Side-chain changes in a minibinder against a bdelloid MRH domain-containing protein

The target was an MRH domain-containing protein from Bdelloidea: MMLTIALLLLCLQTHLTEHASINGANTLTKLDCTYQDARFGSIDLSTVGLKGGTPAFRHVLKDAYFYSYNPCYPFSEESSCTNVAICQISKNGSAYYVLGVNSIVSWSITFDGKVTLVYSVVDRQTIVNLSCSTEVDQLVINGEYELRHYNLTLYSKCACWNGC

The starting design was a 66-residue minibinder: MKLLKTIDNVSLKELAKFFDDKDVPSQPAGKGGILFMHPKPNKGILYVAIYDEKTKKYKIEELELN

Here is the predicted structure of the unmutated complex.
Amino acid sequence: MMLTIALLLLCLQTHLTEHASINGANTLTKLDCTYQDARFGSIDLSTVGLKGGTPAFRHVLKDAYFYSYNPCYPFSEESSCTNVAICQISKNGSAYYVLGVNSIVSWSITFDGKVTLVYSVVDRQTIVNLSCSTEVDQLVINGEYELRHYNLTLYSKCACWNGC
Amino acid sequence: MKLLKTIDNVSLKELAKFFDDKDVPSQPAGKGGILFMHPKPNKGILYVAIYDEKTKKYKIEELELN
């Protein structure tokens, strides 16, 4: 009788532990990676981003800053830029700023099918314009157009509707 | 193209100074930690900065275009 009760409590405890450990750090990865639209089809950036913690675009210079960007998969540089989508680095290398994370993004599609990713962090917002191109993947940093508001353009065939 | 010279172990700060010294404008960047730098006066020279993930430093190659 006491052994049966102890076994039931152990089963309950293991069941509750298993249920509690199914929290999904994975439920919010890759929100900046794919989009489906009933009119235009699909966007899939999974071959633009690099897996394994390396950004696809590293240290792109614009004005007083370097910018690093990786869609789909987080990367880390130094300082505050740990598991991020977009990192801004001062030219002297002394300061690192998070401009976006892969799990906090919205997709903006215009009536004529132009696509923009909007990354938001505490007090910074970054837009990434998706530009359909048949050339190799390229990133342009348009800059900081307002305080703590940034504008980038990604050129890729994967930025074309149904391109990848 | 002809490789004229190589500069090894370039830090990010030194790379920024290199950009300024050569008056390199902002340009589209390709993937893979490779930066192409076209100096402001066109002298038939191209600079290529290649990032090393292990050292976290750059190698800069100076290339002569035909």
């Amino acid at each position: 009788m006491m052994l049966t009760i102890a076994l039931l409590l152990l089963c309950l405890q293991t069941h509750l532990t298993e249920h509690a450990s199914i929290n999904g750090a994975n439920t919010l990865t890759k929100l900046d990676c794919t989009y489906q639209d009933a009119r235009f089809g699909s966007i899939d950036l999974s071959t633009v981003g690099l897996k394994g913690g390396t950004p696809a675009f590293r240290h792109v210079l614009k004005d007083a800053y370097f910018y690093s960007y990786n869609p789909c998969y987080p990367f880390s540089e130094e300082s505050s830029c740990t598991n991020v989508a977009i990192c801004q680095i001062s030219k002297n290398g002394s300061a690192y700023y998070v401009l976006g994370v892969n799990s906090i993004v919205s997709w903006s599609i215009t009536f004529d099918g132009k696509v923009t990713l909007v990354y938001s962090v505490v007090d910074r917002q970054t837009i990434v314009n998706l530009s359909c191109s048949t050339e190799v993947d390229q990133l342009v940093i348009n800059g900081e157009y307002e305080l703590r508001h940034y504008n980038l353009t990604l050129y890729s065939k994967c930025a074309c509707w149904n391109g990848c | 193209m002809k490789l004229l010279k190589t500069i090894d172990n370039v830090s990010l700060k030194e790379l920024a100074k290199f950009f300024d010294d050569k008056d390199v404008p902002s340009q589209p960047a390709g993937k893979g930690g490779i930066l192409f730098m076209h100096p402001k006066p066109n002298k038939g020279i191209l600079y290529v900065a290649i990032y090393d993930e292990k050292t976290k430093k750059y190698k800069i190659e100076e290339l002569e275009l035909n």

The site centred on a target strand running from Phe57 to Lys62. The binder's first helix laid Leu12, Ala16 and Phe19 over a patch formed by target His59, Leu61 and Phe66, while its Asp20 paired with target Lys91. A binder loop made backbone hydrogen bonds to target Ala56 and Leu139, and binder Tyr51, Glu53 and Tyr58 gathered around target Arg58 and His59. All structures and binding effects described here were computed, not measured.

1. The first variant combined p.Gln27Ser and p.Gly30Ser in the binder loop. Gln27 had only grazed target Val60 and Leu139, and Gly30 had grazed target Ala56, Phe57 and Asp137. In the predictions, the pair appeared to boost binding, and the variant became the current lead. Ser30 remained in light contact, but binder Ser27, Pro25 and Lys31 gained backbone hydrogen bonds to target Leu61, Asp63 and Asp137, respectively. The loop probably fitted the target backbone better, although neither serine could be credited alone.

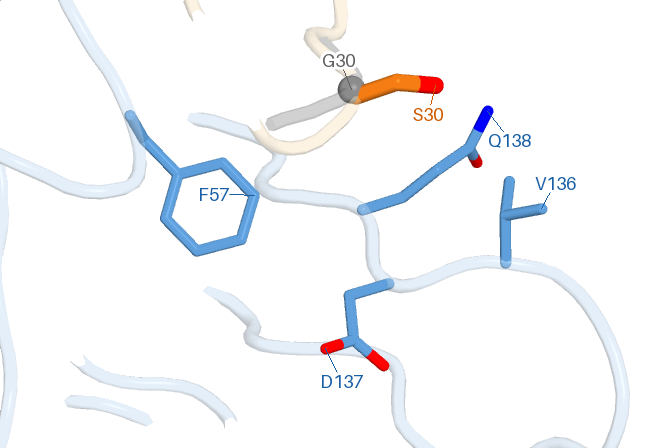
The p.Gly30Ser change beside target Phe57, Val136, Asp137 and Gln138, with the old residue in gray, the new in orange and the target in blue. Only one of the repeated predictions is pictured each time, with dashes for its possible hydrogen bonds; some don't hold up in repeat predictions, and the text doesn't count them.

2. The changes p.Ser26Val and p.Lys31Tyr came next. Ser26 had rested against target Lys62, while Lys31 had lain along target Val48, Leu50, Ala56 and Phe57, hydrogen-bonded to Thr47 and formed a salt bridge with Asp137. Carrying both, the binder formed a predicted interaction far weaker than that of the current lead. It shifted position, Val26 found no stable partner, and Tyr31 met target Leu16 and Thr17. Losing the lysine's charge and the loop's backbone bonds to target Leu61 and Asp63 probably contributed.

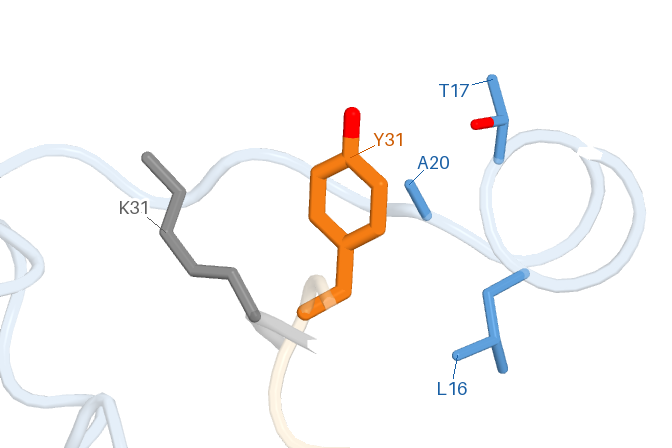
The p.Lys31Tyr change with target Leu16, Thr17 and Ala20, the earlier binder superimposed on the variant.

3. This variant paired p.Ser27Leu with p.Lys31Ser, replacing the residues that bonded to the backbone of target Leu61 and paired with target Asp137. For binding, the combination was predicted to be highly detrimental. Leu27 only brushed target Val60 and Leu61. Ser31 kept the contact with target Phe57 and the backbone bond to Asp137, but a short, neutral side chain could supply neither the salt bridge nor the lysine's extended packing, which likely loosened the loop.

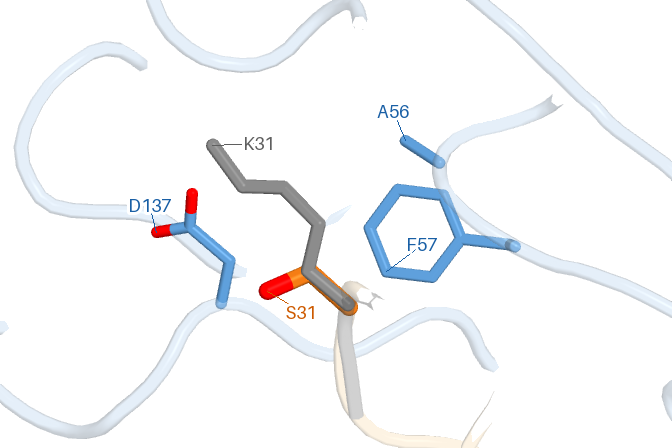
The p.Lys31Ser change with target Ala56, Phe57 and Asp137, the two binders superimposed.

4. The change p.Ala16Phe came with p.Val24Met. Helical Ala16 had sat against target Phe66 and Lys91, and loop residue Val24 had skimmed target Leu61. The pair was modelled as strongly unfavorable for binding. Met24 stayed peripheral and Phe16 additionally reached target Leu61 and Ala64, but binder Asp20 lost its salt bridge and binder Leu35 left target His59 and Val60. The larger ring may have gained its contacts by displacing others.

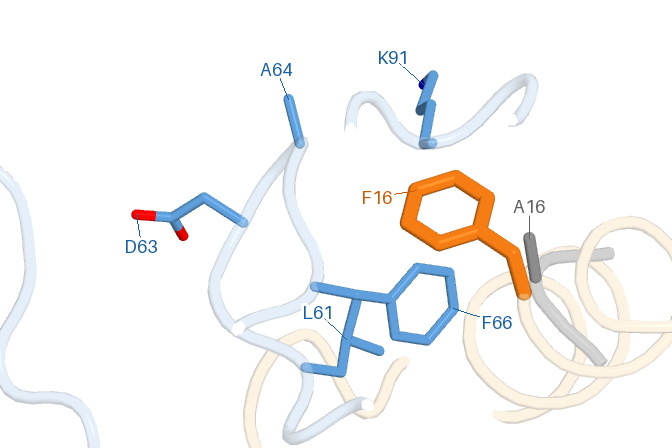
The p.Ala16Phe change among target Leu61, Asp63, Ala64, Phe66 and Lys91.

5. Here p.Ala16Val altered the same helical position, and p.Glu53Lys replaced a loop residue that touched target Thr54 and formed a salt bridge with Arg58. By computation, these changes appeared to compromise binding severely. No reliable arrangement of the complex emerged. Crowding beneath the helix and a positive charge facing target Arg58 were both plausible causes.

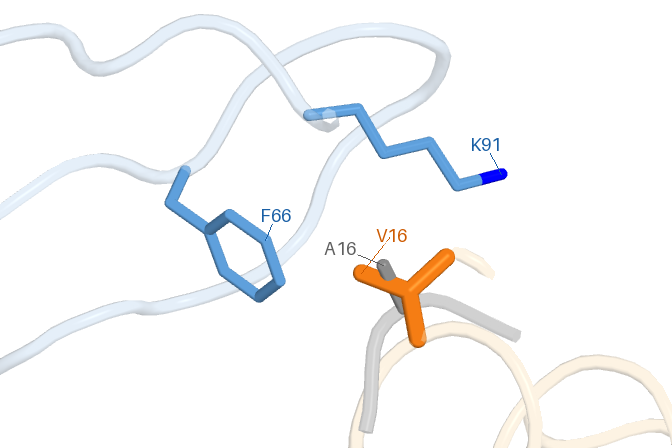
The p.Ala16Val change with target Phe66 and Lys91.

6. The change p.Ser27Leu was combined with p.Leu35Met. Ser27 had bonded to the backbone of target Leu61, and Leu35, in the binder's second strand, had contacted target His59 and Val60. With these changes, the modelled interaction was weaker than that of the current lead. Leu27 kept the backbone bond this time, whereas Met35 met Leu8, Leu9 and Leu12 near the target's amino terminus. That greasy segment may have been a poor substitute for the central strand.

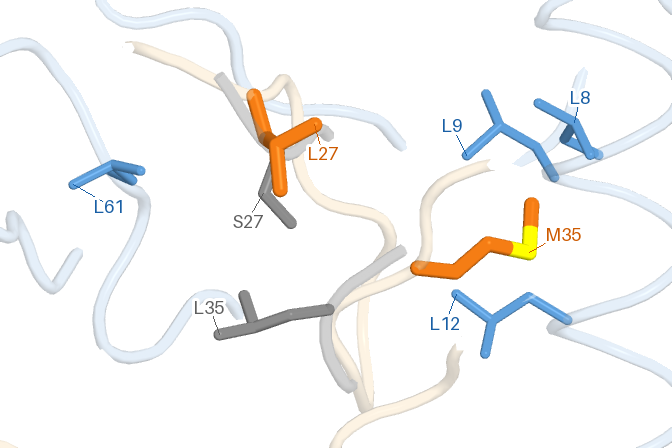
The p.Leu35Met and p.Ser27Leu changes with target Leu8, Leu9, Leu12 and Leu61, the two binders superimposed.

7. The changes p.Phe36Tyr and p.Met37Leu affected second-strand residues that had no persistent contact with the target. For binding, they were predicted to be beneficial, and both were carried forward into the current lead. Tyr36 lightly touched target Gln138, and Leu37 remained without a partner. The contacts did not explain the gain, which might have arisen within the binder's own fold.

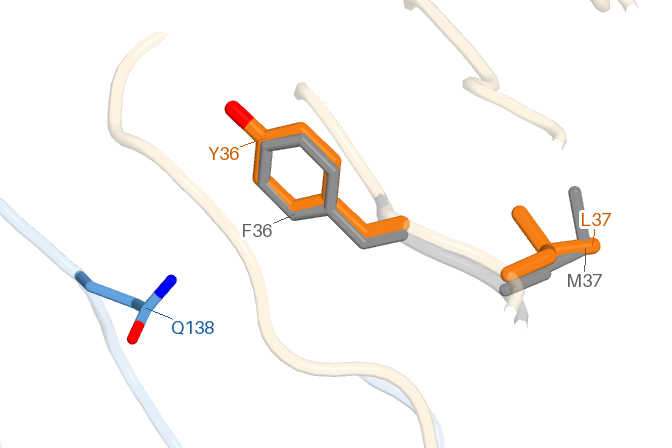
The p.Phe36Tyr and p.Met37Leu changes with target Gln138.

8. This variant carried p.Phe19Asp and p.Tyr51Trp. Helical Phe19 had covered target Leu61 and Phe66, and Tyr51, in the third strand, had leaned on target Arg58. The pair was computed to be very unfavorable for binding. Asp19 still touched target Leu61 and Trp51 reached Arg58 and His59, but the binder moved, losing its salt bridge to target Lys91 and backbone bonds to Leu61 and Asp63. A carboxylate probably suited the hydrophobic patch poorly, though the bulkier indole could also have interfered.

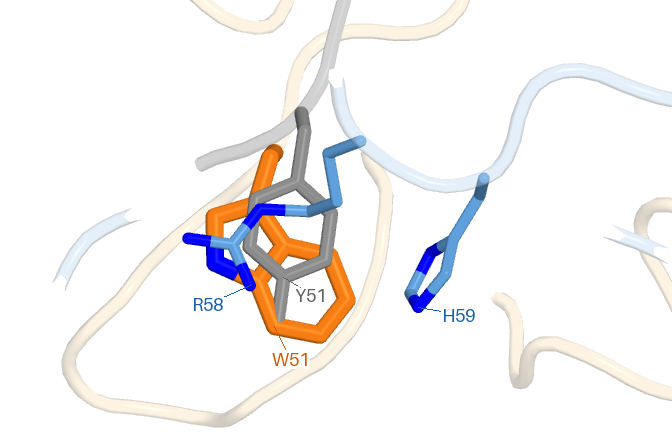
The p.Tyr51Trp change beside target Arg58 and His59.

9. The change p.Ser30Met accompanied p.Glu53Lys. Ser30 had made glancing contacts around target Phe57 and Asp137, and Glu53 had paired with target Arg58. In the models, the combination appeared to compromise binding greatly. Met30 settled against target Val136 and Lys53 hydrogen-bonded to target Thr54, but these contacts apparently did not make up for the lost salt bridge.

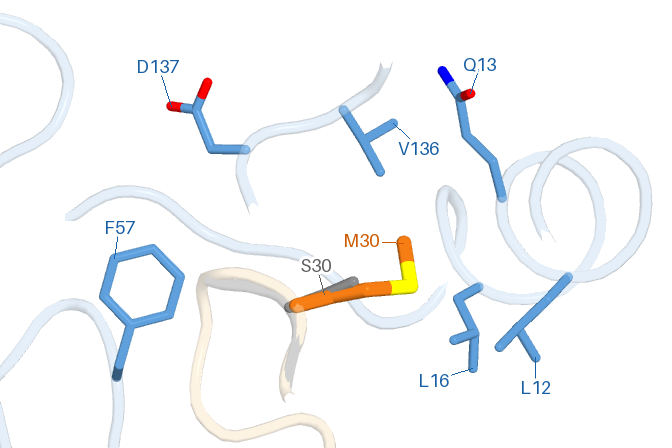
The p.Ser30Met change with target residues including Phe57, Val136 and Asp137, the two binders superimposed.

10. Next, p.Ser27Val and p.Glu53Lys replaced the backbone partner of target Leu61 and the charge partner of target Arg58. The resulting binder formed a much weaker predicted interaction than the current lead did. Val27 preserved the backbone bond, while Lys53 merely grazed target Thr54. Charge reversal was again a likely cause, although it was never tested alone.

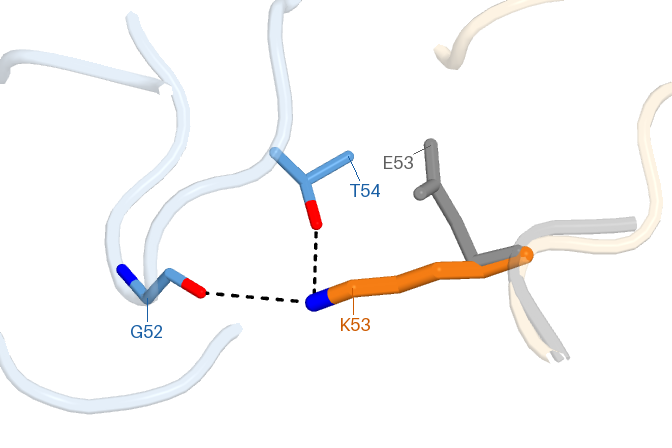
The p.Glu53Lys change with target Gly52 and Thr54, the two binders superimposed.

11. The changes p.Lys31Ile and p.Gly33Gln both lay in the binder loop. Lys31 had stretched across target Ala56 and Phe57 and paired with Asp137, and Gly33 had brushed target Ala56 and Arg58. Their expected effect on binding was highly detrimental. The binder shifted, leaving Ile31 in faint contact with target Asp137 and Gln33 without a lasting partner. The loop had probably lost an anchor, and perhaps also the backbone freedom that glycine allows.

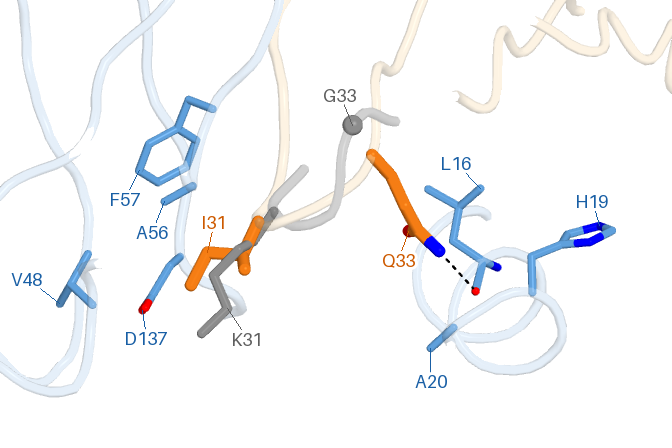
The p.Lys31Ile and p.Gly33Gln changes with target residues including Val48, Ala56, Phe57 and Asp137, the two binders superimposed.

12. This variant joined p.Pro25Asp to p.Ser27Ile, at positions whose backbones bonded to target Asp63 and Leu61, respectively. The pair was predicted to be strongly unfavorable for binding. Both bonds survived, and Ile27 added packing against target Leu61, but Asp25 brought a negative charge close to target Asp63. Repulsion, loss of proline's rigidity or extra bulk at position 27 could each have contributed.

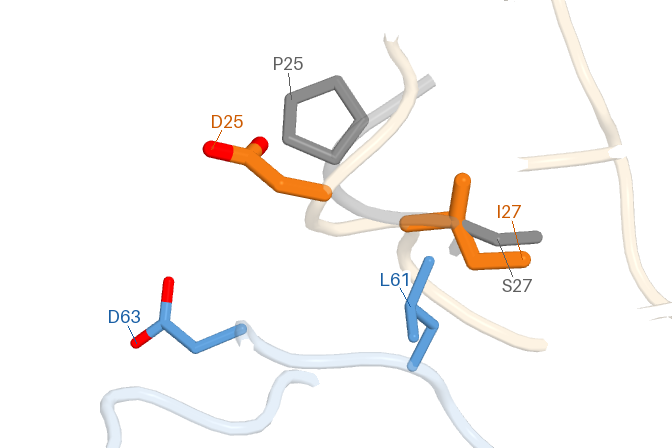
The p.Pro25Asp and p.Ser27Ile changes with target Leu61 and Asp63, the two binders superimposed.

13. In the helix, p.Leu12Lys and p.Phe19Arg were made together. Leu12 had contacted target His59 and Phe66, and Phe19 had contacted target Leu61 and Phe66. According to the calculations, the changes appeared to compromise binding severely. The binder could not be placed with confidence, so no new contacts could be read. The cost of burying two charges against a largely nonpolar patch was a likely explanation.

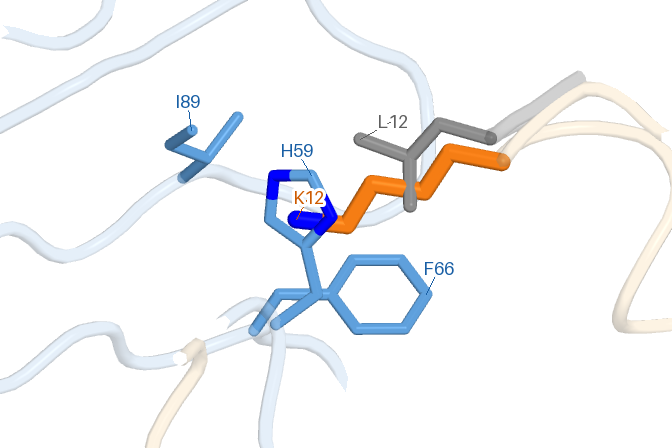
The p.Leu12Lys change with target His59, Phe66 and Ile89, the variant superimposed on the earlier design.

14. The change p.Phe19Met came with p.Asp52Asn. Phe19 had covered target Leu61 and Phe66, whereas third-strand Asp52 had no consistent target contact. Carrying both, the binder formed a stronger predicted interaction than the current lead, which it replaced. Met19 packed against target Leu61 alone, and Asn52 gained no partner. A flexible hydrophobic chain may have fitted better, or removing a charge may have helped indirectly; the contacts did not settle which.

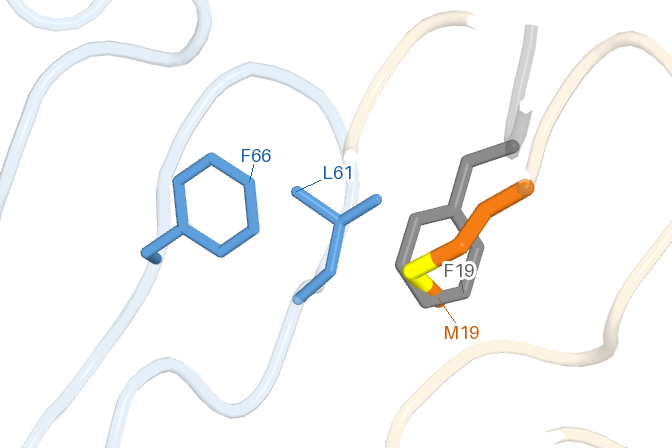
The p.Phe19Met change beside target Leu61 and Phe66.

15. This variant introduced p.Ser27Phe and p.Lys56Glu. In the current lead, Ser27 bonded to the backbones of both target Leu61 and Ile141, and fourth-strand Lys56 lightly touched target Glu78. For binding, the pair was modelled as highly detrimental. Phe27 made neither hydrogen bond, Glu56 had no stable contact, and binder Leu35 left target His59. The ring was probably too large for the serine's niche, and target Glu78 may have repelled the new glutamate.

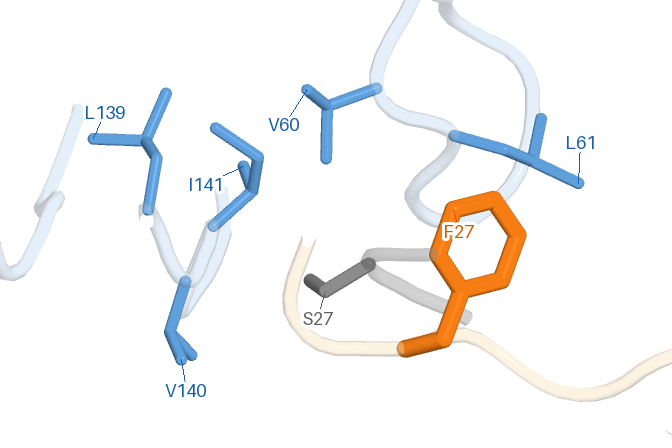
The p.Ser27Phe change among target Val60, Leu61, Leu139, Val140 and Ile141.

16. The change p.Gly32Asp was paired with p.Tyr51Ser. Gly32 had made a backbone hydrogen bond to target Ala56, and Tyr51 had lain against target Arg58 and His59. The combination was computed to be very unfavorable for binding, and it yielded no dependable model of the complex. Aspartate may have distorted a turn suited to glycine, while serine lacked the tyrosine's broad packing surface.

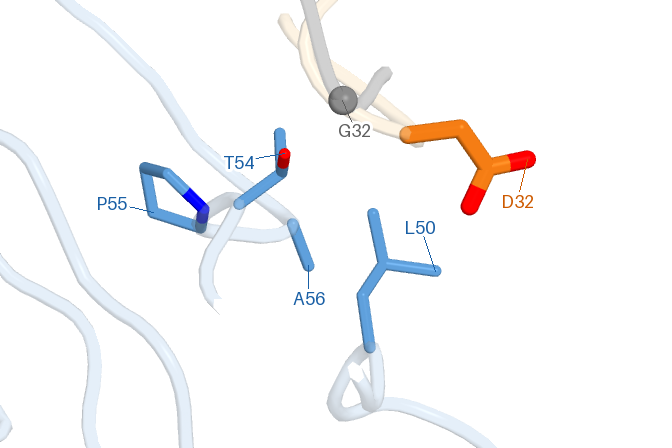
The p.Gly32Asp change with target Leu50, Thr54, Pro55 and Ala56.

17. The changes p.Lys13Met and p.Ser30Arg were tried together. Helical Lys13 had touched target Asn92, and Ser30 by now rested on target Phe57 and hydrogen-bonded to the backbone of Arg58. In the predictions, the pair appeared to compromise binding greatly. The binder's position was too uncertain to assign contacts. A long cation near target Arg58 might have caused crowding and repulsion, but a role for Met13 could not be excluded.

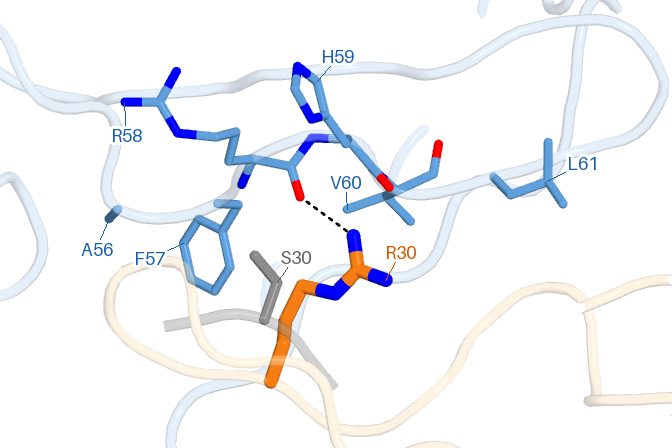
The p.Ser30Arg change beside the target stretch from Ala56 to Leu61.

The best design was variant 14, which carried p.Gln27Ser, p.Gly30Ser, p.Phe36Tyr, p.Met37Leu, p.Phe19Met and p.Asp52Asn. Its interface was modelled with confidence, and its predicted binding was far better than that of the starting design.

Its sequence was: MKLLKTIDNVSLKELAKFMDDKDVPSSPASKGGILYLHPKPNKGILYVAIYNEKTKKYKIEELELN

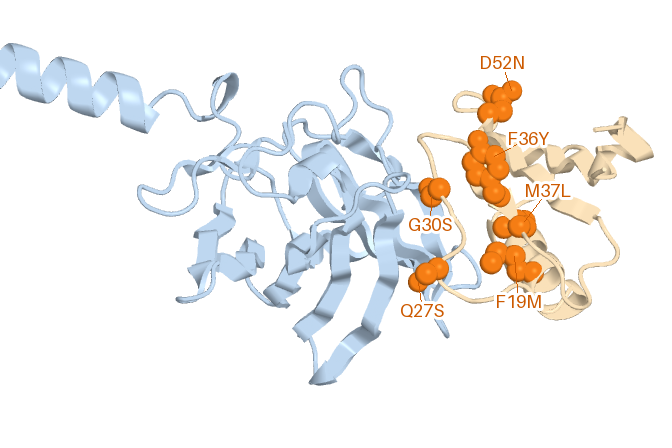
The whole final complex, with the target in pale blue, the binder in pale orange and the side chains that differ from the start as orange spheres.

The predictions favored a binder that followed the target's central strand with a close-fitting loop and covered the adjoining patch with a nonpolar helix face. In the loop, small residues served best: Ser27 bonded to the backbones of target Leu61 and Ile141, Ser30 to that of Arg58, and Gly32 to that of Ala56. On the helix, Leu12, Leu15 and a compact Ala16 surrounded target Phe66, while hydrophobic Met19 met target Leu61. Binder Leu35 and the aromatic Tyr51 and Tyr58 packed around target His59, and acidic Glu53 complemented target Arg58. Lysine also seemed preferred at binder position 31, although its pairing with target Asp137 was not among the final model's main contacts.

The predictions disfavored variants with charges at binder positions 12 or 19, larger side chains at 16, 27 or 30, lysine at 53, or an acid beside target Asp63. Because every change came with a second, these preferences remained inferences. Added side-chain packing generally did not compensate in the models for disturbed backbone hydrogen bonds or mismatched charges.